Side-chain substitutions in a nanobody designed against CsgE

The target was the curli production assembly/transport component CsgE.

Target sequence: MLKKLILLVLLFTPVSQADEIELGGMVLDRTISRFGKDFFFYYTSYWRDIPSTNGITVVIHEQVYPQAGTYLWVEMEQTKIFQTYFGRRQNDVKKMAEKAILISINEVARVKADSVFDTPQDNNF

Starting nanobody, numbered sequentially along the chain: EVQLVESGGGLVQTGGSLRLSCTASGSISSFFVMGWYRQVPGTQYELVAGILSSGTTDYEDSVKGRFTISRDNAKNTLYLQMNSLKPEDTGMYYCAGLLRRSGSYSWGQGTQVTVSS

Folding the sequences together gives this model.
Amino acid sequence: MLKKLILLVLLFTPVSQADEIELGGMVLDRTISRFGKDFFFYYTSYWRDIPSTNGITVVIHEQVYPQAGTYLWVEMEQTKIFQTYFGRRQNDVKKMAEKAILISINEVARVKADSVFDTPQDNNF
Amino acid sequence: EVQLVESGGGLVQTGGSLRLSCTASGSISSFFVMGWYRQVPGTQYELVAGILSSGTTDYEDSVKGRFTISRDNAKNTLYLQMNSLKPEDTGMYYCAGLLRRSGSYSWGQGTQVTVSS
């Protein structure tokens, strides 16, 4: 299989510095509350170990409802992949972030597969 | 490089049970995530059940309440207990794991599960 040969063409994107180091995808923090910041912290602590995230953007959103709690959702490449509510009663924020990561691992694979399949070999013959 | 070897697949009638095992050649505690994937012919792989190193689990909706993922670090083995099996559970089941700071999954060779009516 010649998967590695194609990488030589991509490496012309100059190794941009970073790099022969694989840069992970971005996780943008749109959270507001302490629970949201804790979720973001736990989520990102796992995110860096997910392979093949380069070029993928995740946004962690929060809508706070005073007296009712917060609605949090995770968006990957414009698709909501996870959602949860944190009430004023203690929720296990770490456990919810871990569930979001399990879902994210699968969604990264789908996004990368779709990118490959949806990019026809257009050679302008 | 940690190798993964699945076992425990086979033919079972609807309503039956199977327990899949996945034995690692090295320490299973080195994986930050492990899981069971299945492939029904003509489809993509789907995650059936996953477990983080913390012990947190998650399941595909169609198997919730019927399947249980677990691991035994002392035996370097990941398990999938499959109960109340249905014909749509038929497929090739793969064990997979991701080492911290790895760039890839480690995959087993798969074990066939066939559920007859």
């Amino acid at each position: 299989m010649l998967k590695k040969l194609i990488l030589l063409v991509l490496l012309f994107t100059p190794v941009s510095q970073a790099d022969e180091i694989e840069l992970g995808g971005m996780v943008l923090d749109r959270t507001i509350s302490r629970f949201g910041k804790d979720f973001f912290f736990y989520y990102t602590s796992y995110w860096r170990d997910i392979p093949s995230t380069n070029g993928i953007t995740v946004v962690i959103h929060e809508q706070v409802y005073p007296q009712a709690g917060t609605y949090l959702w995770v968006e990957m490449e414009q698709t909501k992949i996870f959602q949860t509510y944190f009430g004023r009663r203690q929720n296990d924020v770490k456990k919810m972030a871990e569930k979001a990561i399990l879902i994210s691992i699968n969604e990264v694979a789908r996004v990368k597969a779709d990118s490959v399949f949806d990019t026809p070999q257009d050679n302008n013959f | 490089e940690v190798q993964l070897v699945e076992s425990g697949g086979g033919l079972v009638q609807t309503g039956g049970s199977l327990r899949l095992s996945c034995t690692a050649s090295g320490s299973i505690s080195s994986f930050f995530v492990m899981g069971w994937y299945r492939q029904v012919p003509g489809t993509q792989y789907e995650l059936v059940a996953g477990i983080l190193s913390s012990g947190t689990t998650d399941y595909e909706d169609s198997v919730k309440g019927r399947f249980t993922i677990s691991r035994d670090n002392a035996k370097n083995t990941l398990y999938l207990q499959m109960n109340s099996l249905k014909p749509e559970d038929t497929g090739m089941y793969y064990c997979a794991g991701l080492l911290r700071r790895s760039g890839s999954y480690s995959w087993g060779q798969g074990t066939q599960v066939t559920v007859s009516s």

All structures and binding outcomes here were predicted by computation, and none was measured.

1. The first candidate carried Thr56Ile in CDR2, and computed binding went far down. In the starting design, Thr56 lay against the target's Glu98 and formed a hydrogen bond with it. The candidate could not be reliably placed on the target, perhaps because isoleucine keeps threonine's branched shape but lacks its hydroxyl. The starting design remained the incumbent.

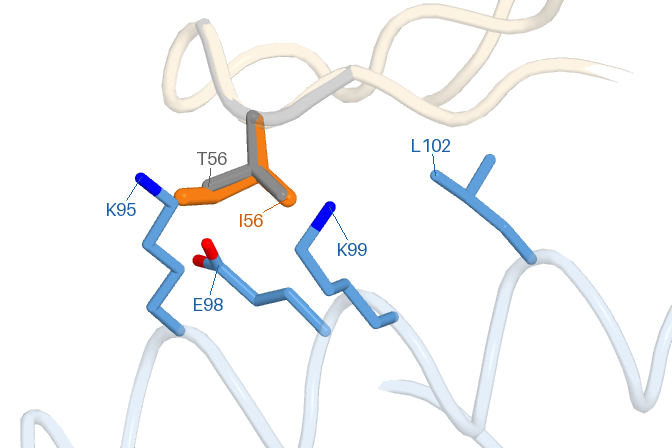
Thr56Ile laid onto the earlier pose near target Glu98 and Lys99, with the old side chain gray, the new one orange and target residues blue. Each close-up shows one of several predicted models, with close polar atoms joined by dashes; the text follows the consensus of the predictions, so the two can differ.

2. Thr56Gly was strongly disfavored by the calculation and was discarded. Glycine removed the side chain that had met the target's Glu98, and again no dependable binding arrangement emerged. Since trimming the residue fared as poorly as enlarging it, crowding alone seemed an unlikely explanation.

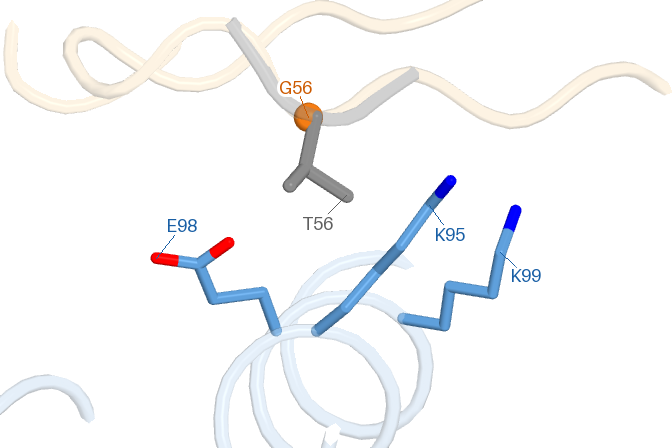
Thr56Gly laid onto the earlier pose, with target Lys95, Glu98 and Lys99.

3. With Asp58Asn in CDR2, predicted affinity rose. Aspartate had rested against the target's Leu102, whereas asparagine touched both Leu102 and Ile103. The two side chains are nearly the same size, so the gain plausibly came from removing a negative charge beside a hydrophobic surface. This candidate became the incumbent.

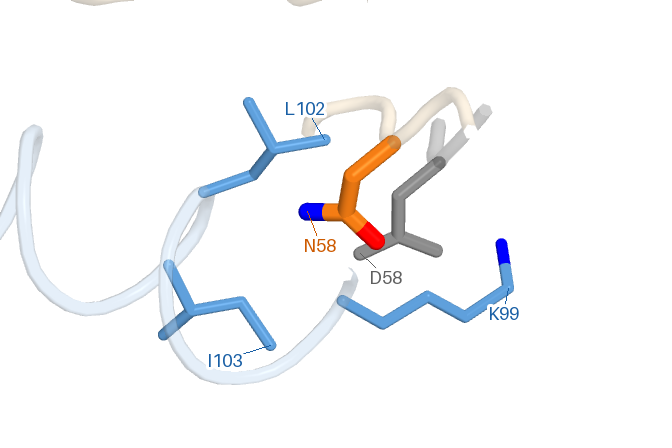
Asp58Asn with target Lys99, Leu102 and Ile103.

4. Leu52Phe, also in CDR2, sent computed binding sharply down. Leucine had sat among the target's Tyr46, Glu98 and Leu102. Phenylalanine kept those neighbors and reached Ile101, but the nanobody shifted on the target, suggesting that the rigid ring did not fit the original arrangement. Leu52 was retained.

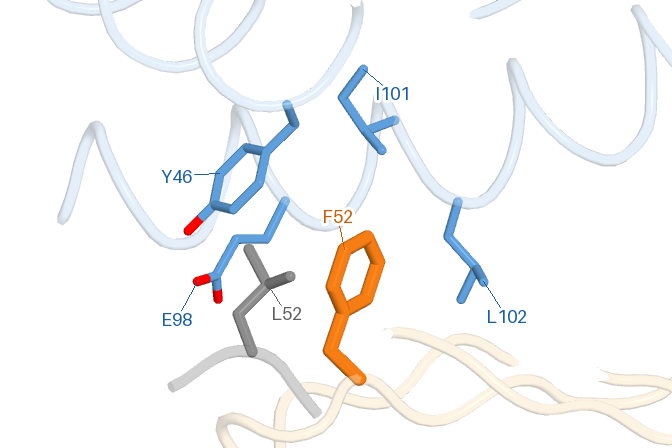
Leu52Phe with target Tyr46, Glu98, Ile101 and Leu102.

5. Predicted affinity fell steeply with Gly103Trp in CDR3. Glycine had only grazed the target's Pro51, while tryptophan lay against Asp49, Ile50 and Pro51 and hydrogen-bonded to the Asp49 backbone. The nanobody moved, and its Thr56, Leu98 and Tyr105 found new contacts. However, its Arg100 lost a salt bridge to Asp49, Leu47 lost a backbone hydrogen bond to the target's Asn106, and Leu98 left Pro51. The bulky ring apparently cost more than it added, and the incumbent stood.

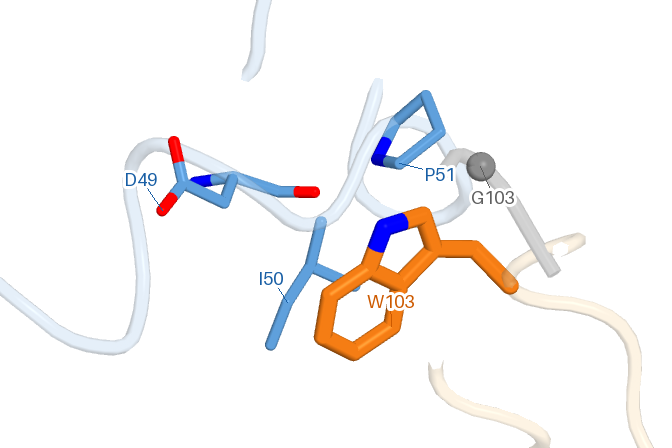
Gly103Trp with target Asp49, Ile50 and Pro51.

6. Val33Thr in CDR1 was heavily disfavored by the calculation. Valine had made a hydrophobic contact with the target's Ile105, and the threonine candidate had no trustworthy placement. Threonine is close to valine in shape, so the likely problem was a hydroxyl facing a nonpolar surface. Val33 stayed.

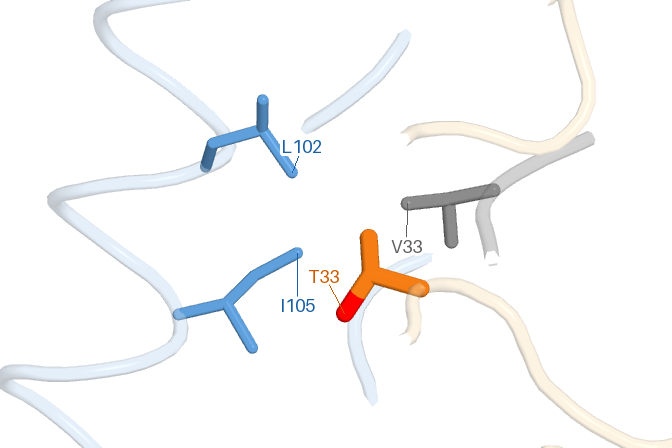
Val33Thr with target Leu102 and Ile105.

7. Computed binding went far down with Thr56Tyr, and the candidate was set aside. Threonine's hydrogen bond to the target's Glu98 gave way to an uncertain binding arrangement. Tyrosine also has a hydroxyl, but carries it at the end of a long ring, probably too far out to do the same job.

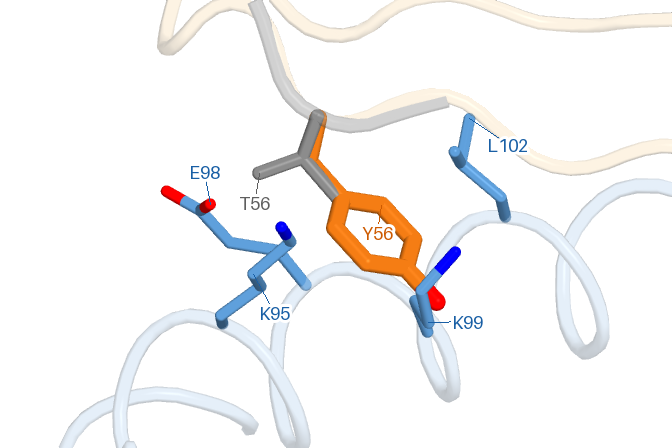
Thr56Tyr laid onto the earlier pose, with target Lys95, Glu98, Lys99 and Leu102.

8. Leu52Met was favored by the calculation. Methionine kept leucine's contacts with the target's Tyr46, Glu98 and Leu102 and added Ile101. In CDR3, Arg100 also gained a contact with Tyr46 and a hydrogen bond to the backbone of the target's Ser45. Phenylalanine had reached Ile101 too, so methionine's advantage was probably a flexible chain that filled the space without displacing the nanobody. The new incumbent carried Leu52Met/Asp58Asn.

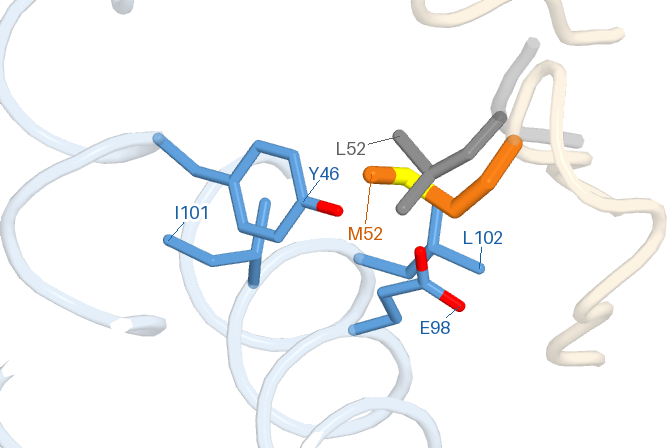
Leu52Met with target Tyr46, Glu98, Ile101 and Leu102.

9. Ser54Arg in CDR2 brought a large fall in predicted affinity. Serine had hydrogen-bonded to the target's Glu98, and with arginine the complex could not be modelled convincingly. Although arginine can pair with glutamate, it may have been too long for a position suited to a short hydrogen-bond donor. The incumbent kept Ser54.

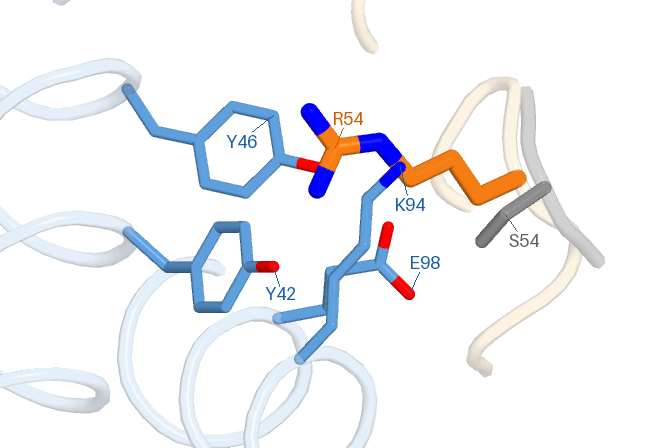
Ser54Arg laid onto the earlier pose, with target Tyr42, Tyr46, Lys94 and Glu98.

10. Thr57Tyr in CDR2 left computed binding about level. Both residues hydrogen-bonded to the target's Lys99 through their own backbone, which likely explained why so different a side chain was tolerated. The ring added no contact, and the substitution was not carried forward.

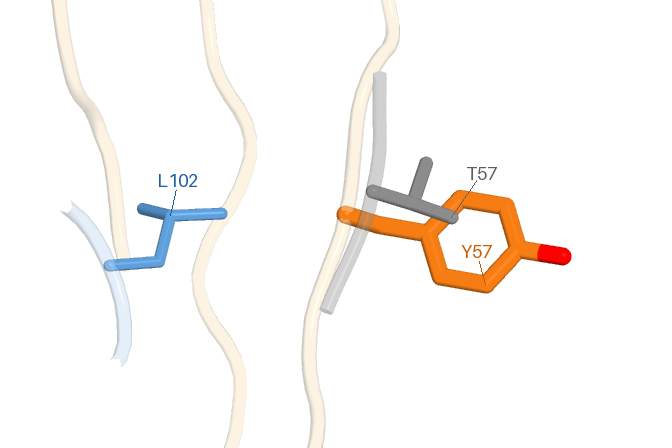
Thr57Tyr with target Leu102.

11. With Asn58Phe, predicted affinity fell a long way. Phenylalanine touched the target's Leu102 and Ile103 just as asparagine had, but the neighboring Thr57 lost its backbone hydrogen bond to the target's Lys99. Position 58 therefore seemed to prefer a compact neutral residue to a large hydrophobic one. Asn58 remained.

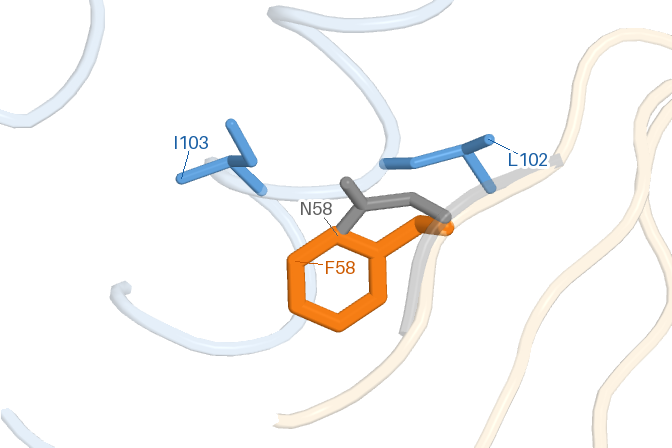
Asn58Phe with target Leu102 and Ile103, the old binder laid onto the new pose.

12. Gly50Leu in CDR2 was neither favored nor disfavored by the calculation. Glycine had scarcely reached the target's Leu102, whereas leucine settled against Leu102 and Ile105. Meanwhile, the nanobody's Met52 lost the target's Ile101 and Asn58 lost Ile103. The gains and losses appeared to cancel, and the incumbent was unchanged.

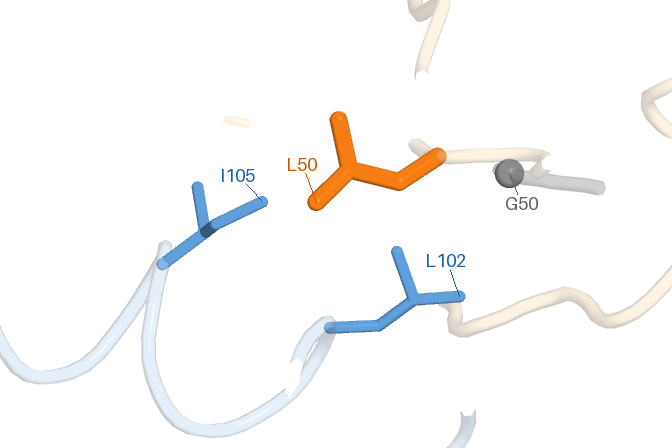
Gly50Leu with target Leu102 and Ile105.

13. Thr56Asp drove computed binding steeply down and was dropped. In the incumbent, threonine hydrogen-bonded to the target's Glu98 and lay against both Glu98 and Lys99. The aspartate candidate gave no reliable complex. A carboxylate would be expected to repel Glu98, and like the earlier replacements it could not supply a hydroxyl close to the backbone.

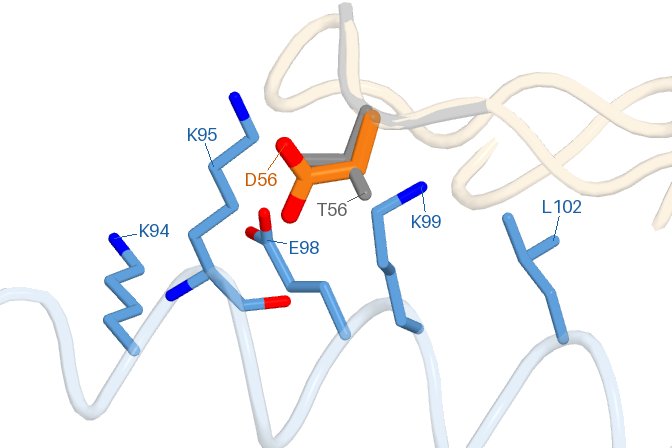
Thr56Asp laid onto the earlier pose, with target Lys94, Lys95, Glu98, Lys99 and Leu102.

14. Predicted affinity held roughly steady with Gly103Leu. Where glycine had brushed the target's Pro51, leucine leaned on Asp49, and the nanobody's Gln44 gained a contact with the target's Ala113. Leucine seemed small enough to avoid the disruption seen with tryptophan, though a nonpolar side chain had little to offer an aspartate. Gly103 was kept.

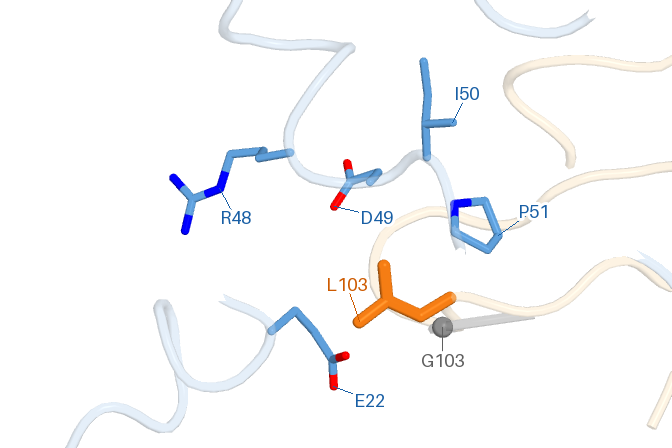
Gly103Leu with target Glu22, Arg48, Asp49, Ile50 and Pro51, the old binder laid onto the new pose.

15. Ile51Tyr in CDR2 lowered computed binding. Both side chains had only marginal contact with the target's Leu102, so direct contacts did not explain the result. The nanobody shifted, its Thr57 lost the hydrogen bond to the target's Lys99, and its Arg100 lost Ser45 and Tyr46. The larger ring may have disturbed the loop from within, and the incumbent stayed.

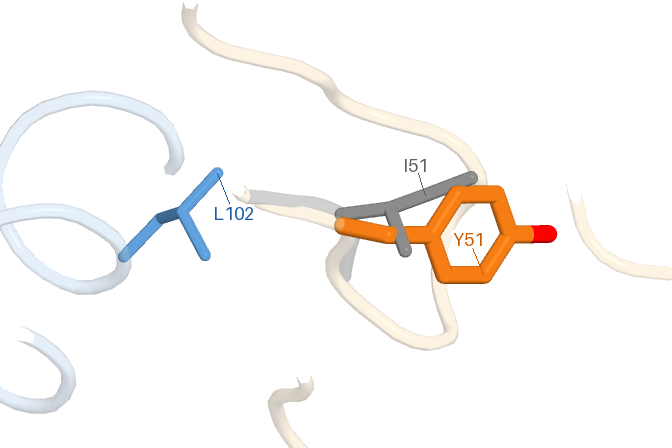
Ile51Tyr with target Leu102, the old binder laid onto the new pose.

16. Phe32Val in CDR1 made little difference to predicted affinity and was not adopted. Phenylalanine had touched the target's Tyr46 and Asp49, while valine reached only Tyr46. The nanobody's Arg100 lost Ser45 and Tyr46, but its Leu98 gained Asp49 and its Gln44 gained Ala113. These exchanges may have balanced, suggesting that neither the ring nor those Arg100 contacts were indispensable.

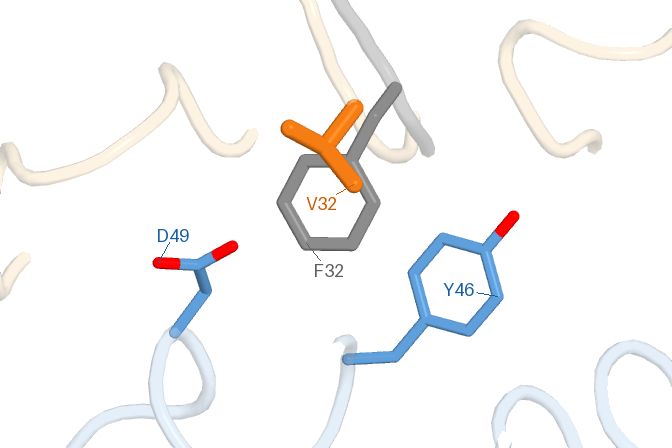
Phe32Val with target Tyr46 and Asp49.

17. Computed binding was essentially unchanged by Ile51Val. Valine, like isoleucine, only skimmed the target's Leu102. Set beside the tyrosine result, this suggested that the position accepted a modest branched side chain and mainly supported the loop. Ile51 was retained.

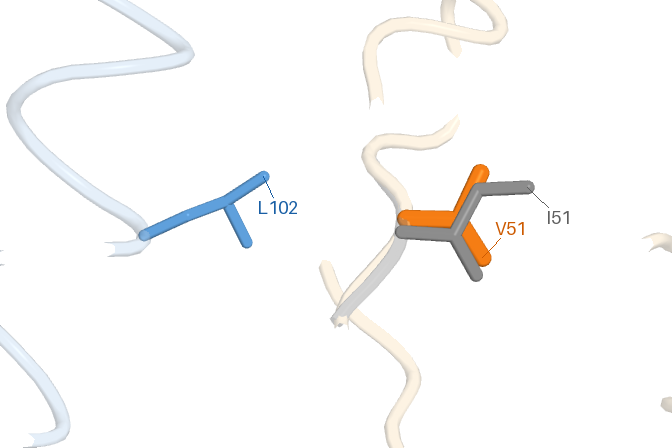
Ile51Val with target Leu102.

The best design overall was candidate 8, carrying Leu52Met/Asp58Asn. Its predicted affinity was far above that of the starting design, although its modelled interface was only moderately certain.

Final sequence: EVQLVESGGGLVQTGGSLRLSCTASGSISSFFVMGWYRQVPGTQYELVAGIMSSGTTNYEDSVKGRFTISRDNAKNTLYLQMNSLKPEDTGMYYCAGLLRRSGSYSWGQGTQVTVSS

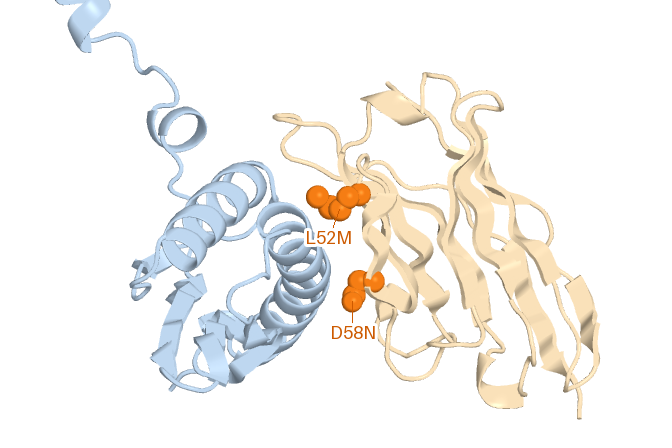
The whole final complex, with the target pale blue, the binder pale orange and the Leu52Met/Asp58Asn side chains as orange spheres.

The predictions favored a binder whose CDR2 fitted closely along the target helix running from Glu98 to Ile105. The target's Glu98 was best served by short hydroxyl side chains at binder positions 54 and 56, where every replacement tried was strongly disfavored. The neighboring hydrophobic surface suited a flexible methionine at binder position 52, a compact neutral asparagine at 58 and a nonpolar valine at 33. Binder position 57 held the target's Lys99 through its backbone and tolerated a different side chain.

On the other side of the modelled interface, the binder's Phe32 and Arg100 met the target's Tyr46 and Asp49, with Arg100 forming a salt bridge to the latter. The binder's Leu98 and Tyr105 covered the target's Pro51, and framework Leu47 touched Asn106. Of these binder residues only Phe32 was varied, and valine served about as well.

The calculations argued against large aromatic rings at binder positions 51, 52, 56, 58 and 103, a negative charge at 56 or 58, and a polar group at 33. Extra contacts alone did not raise predicted affinity. The favored substitutions were modest changes that extended contact with the hydrophobic surface while preserving the existing hydrogen bonds.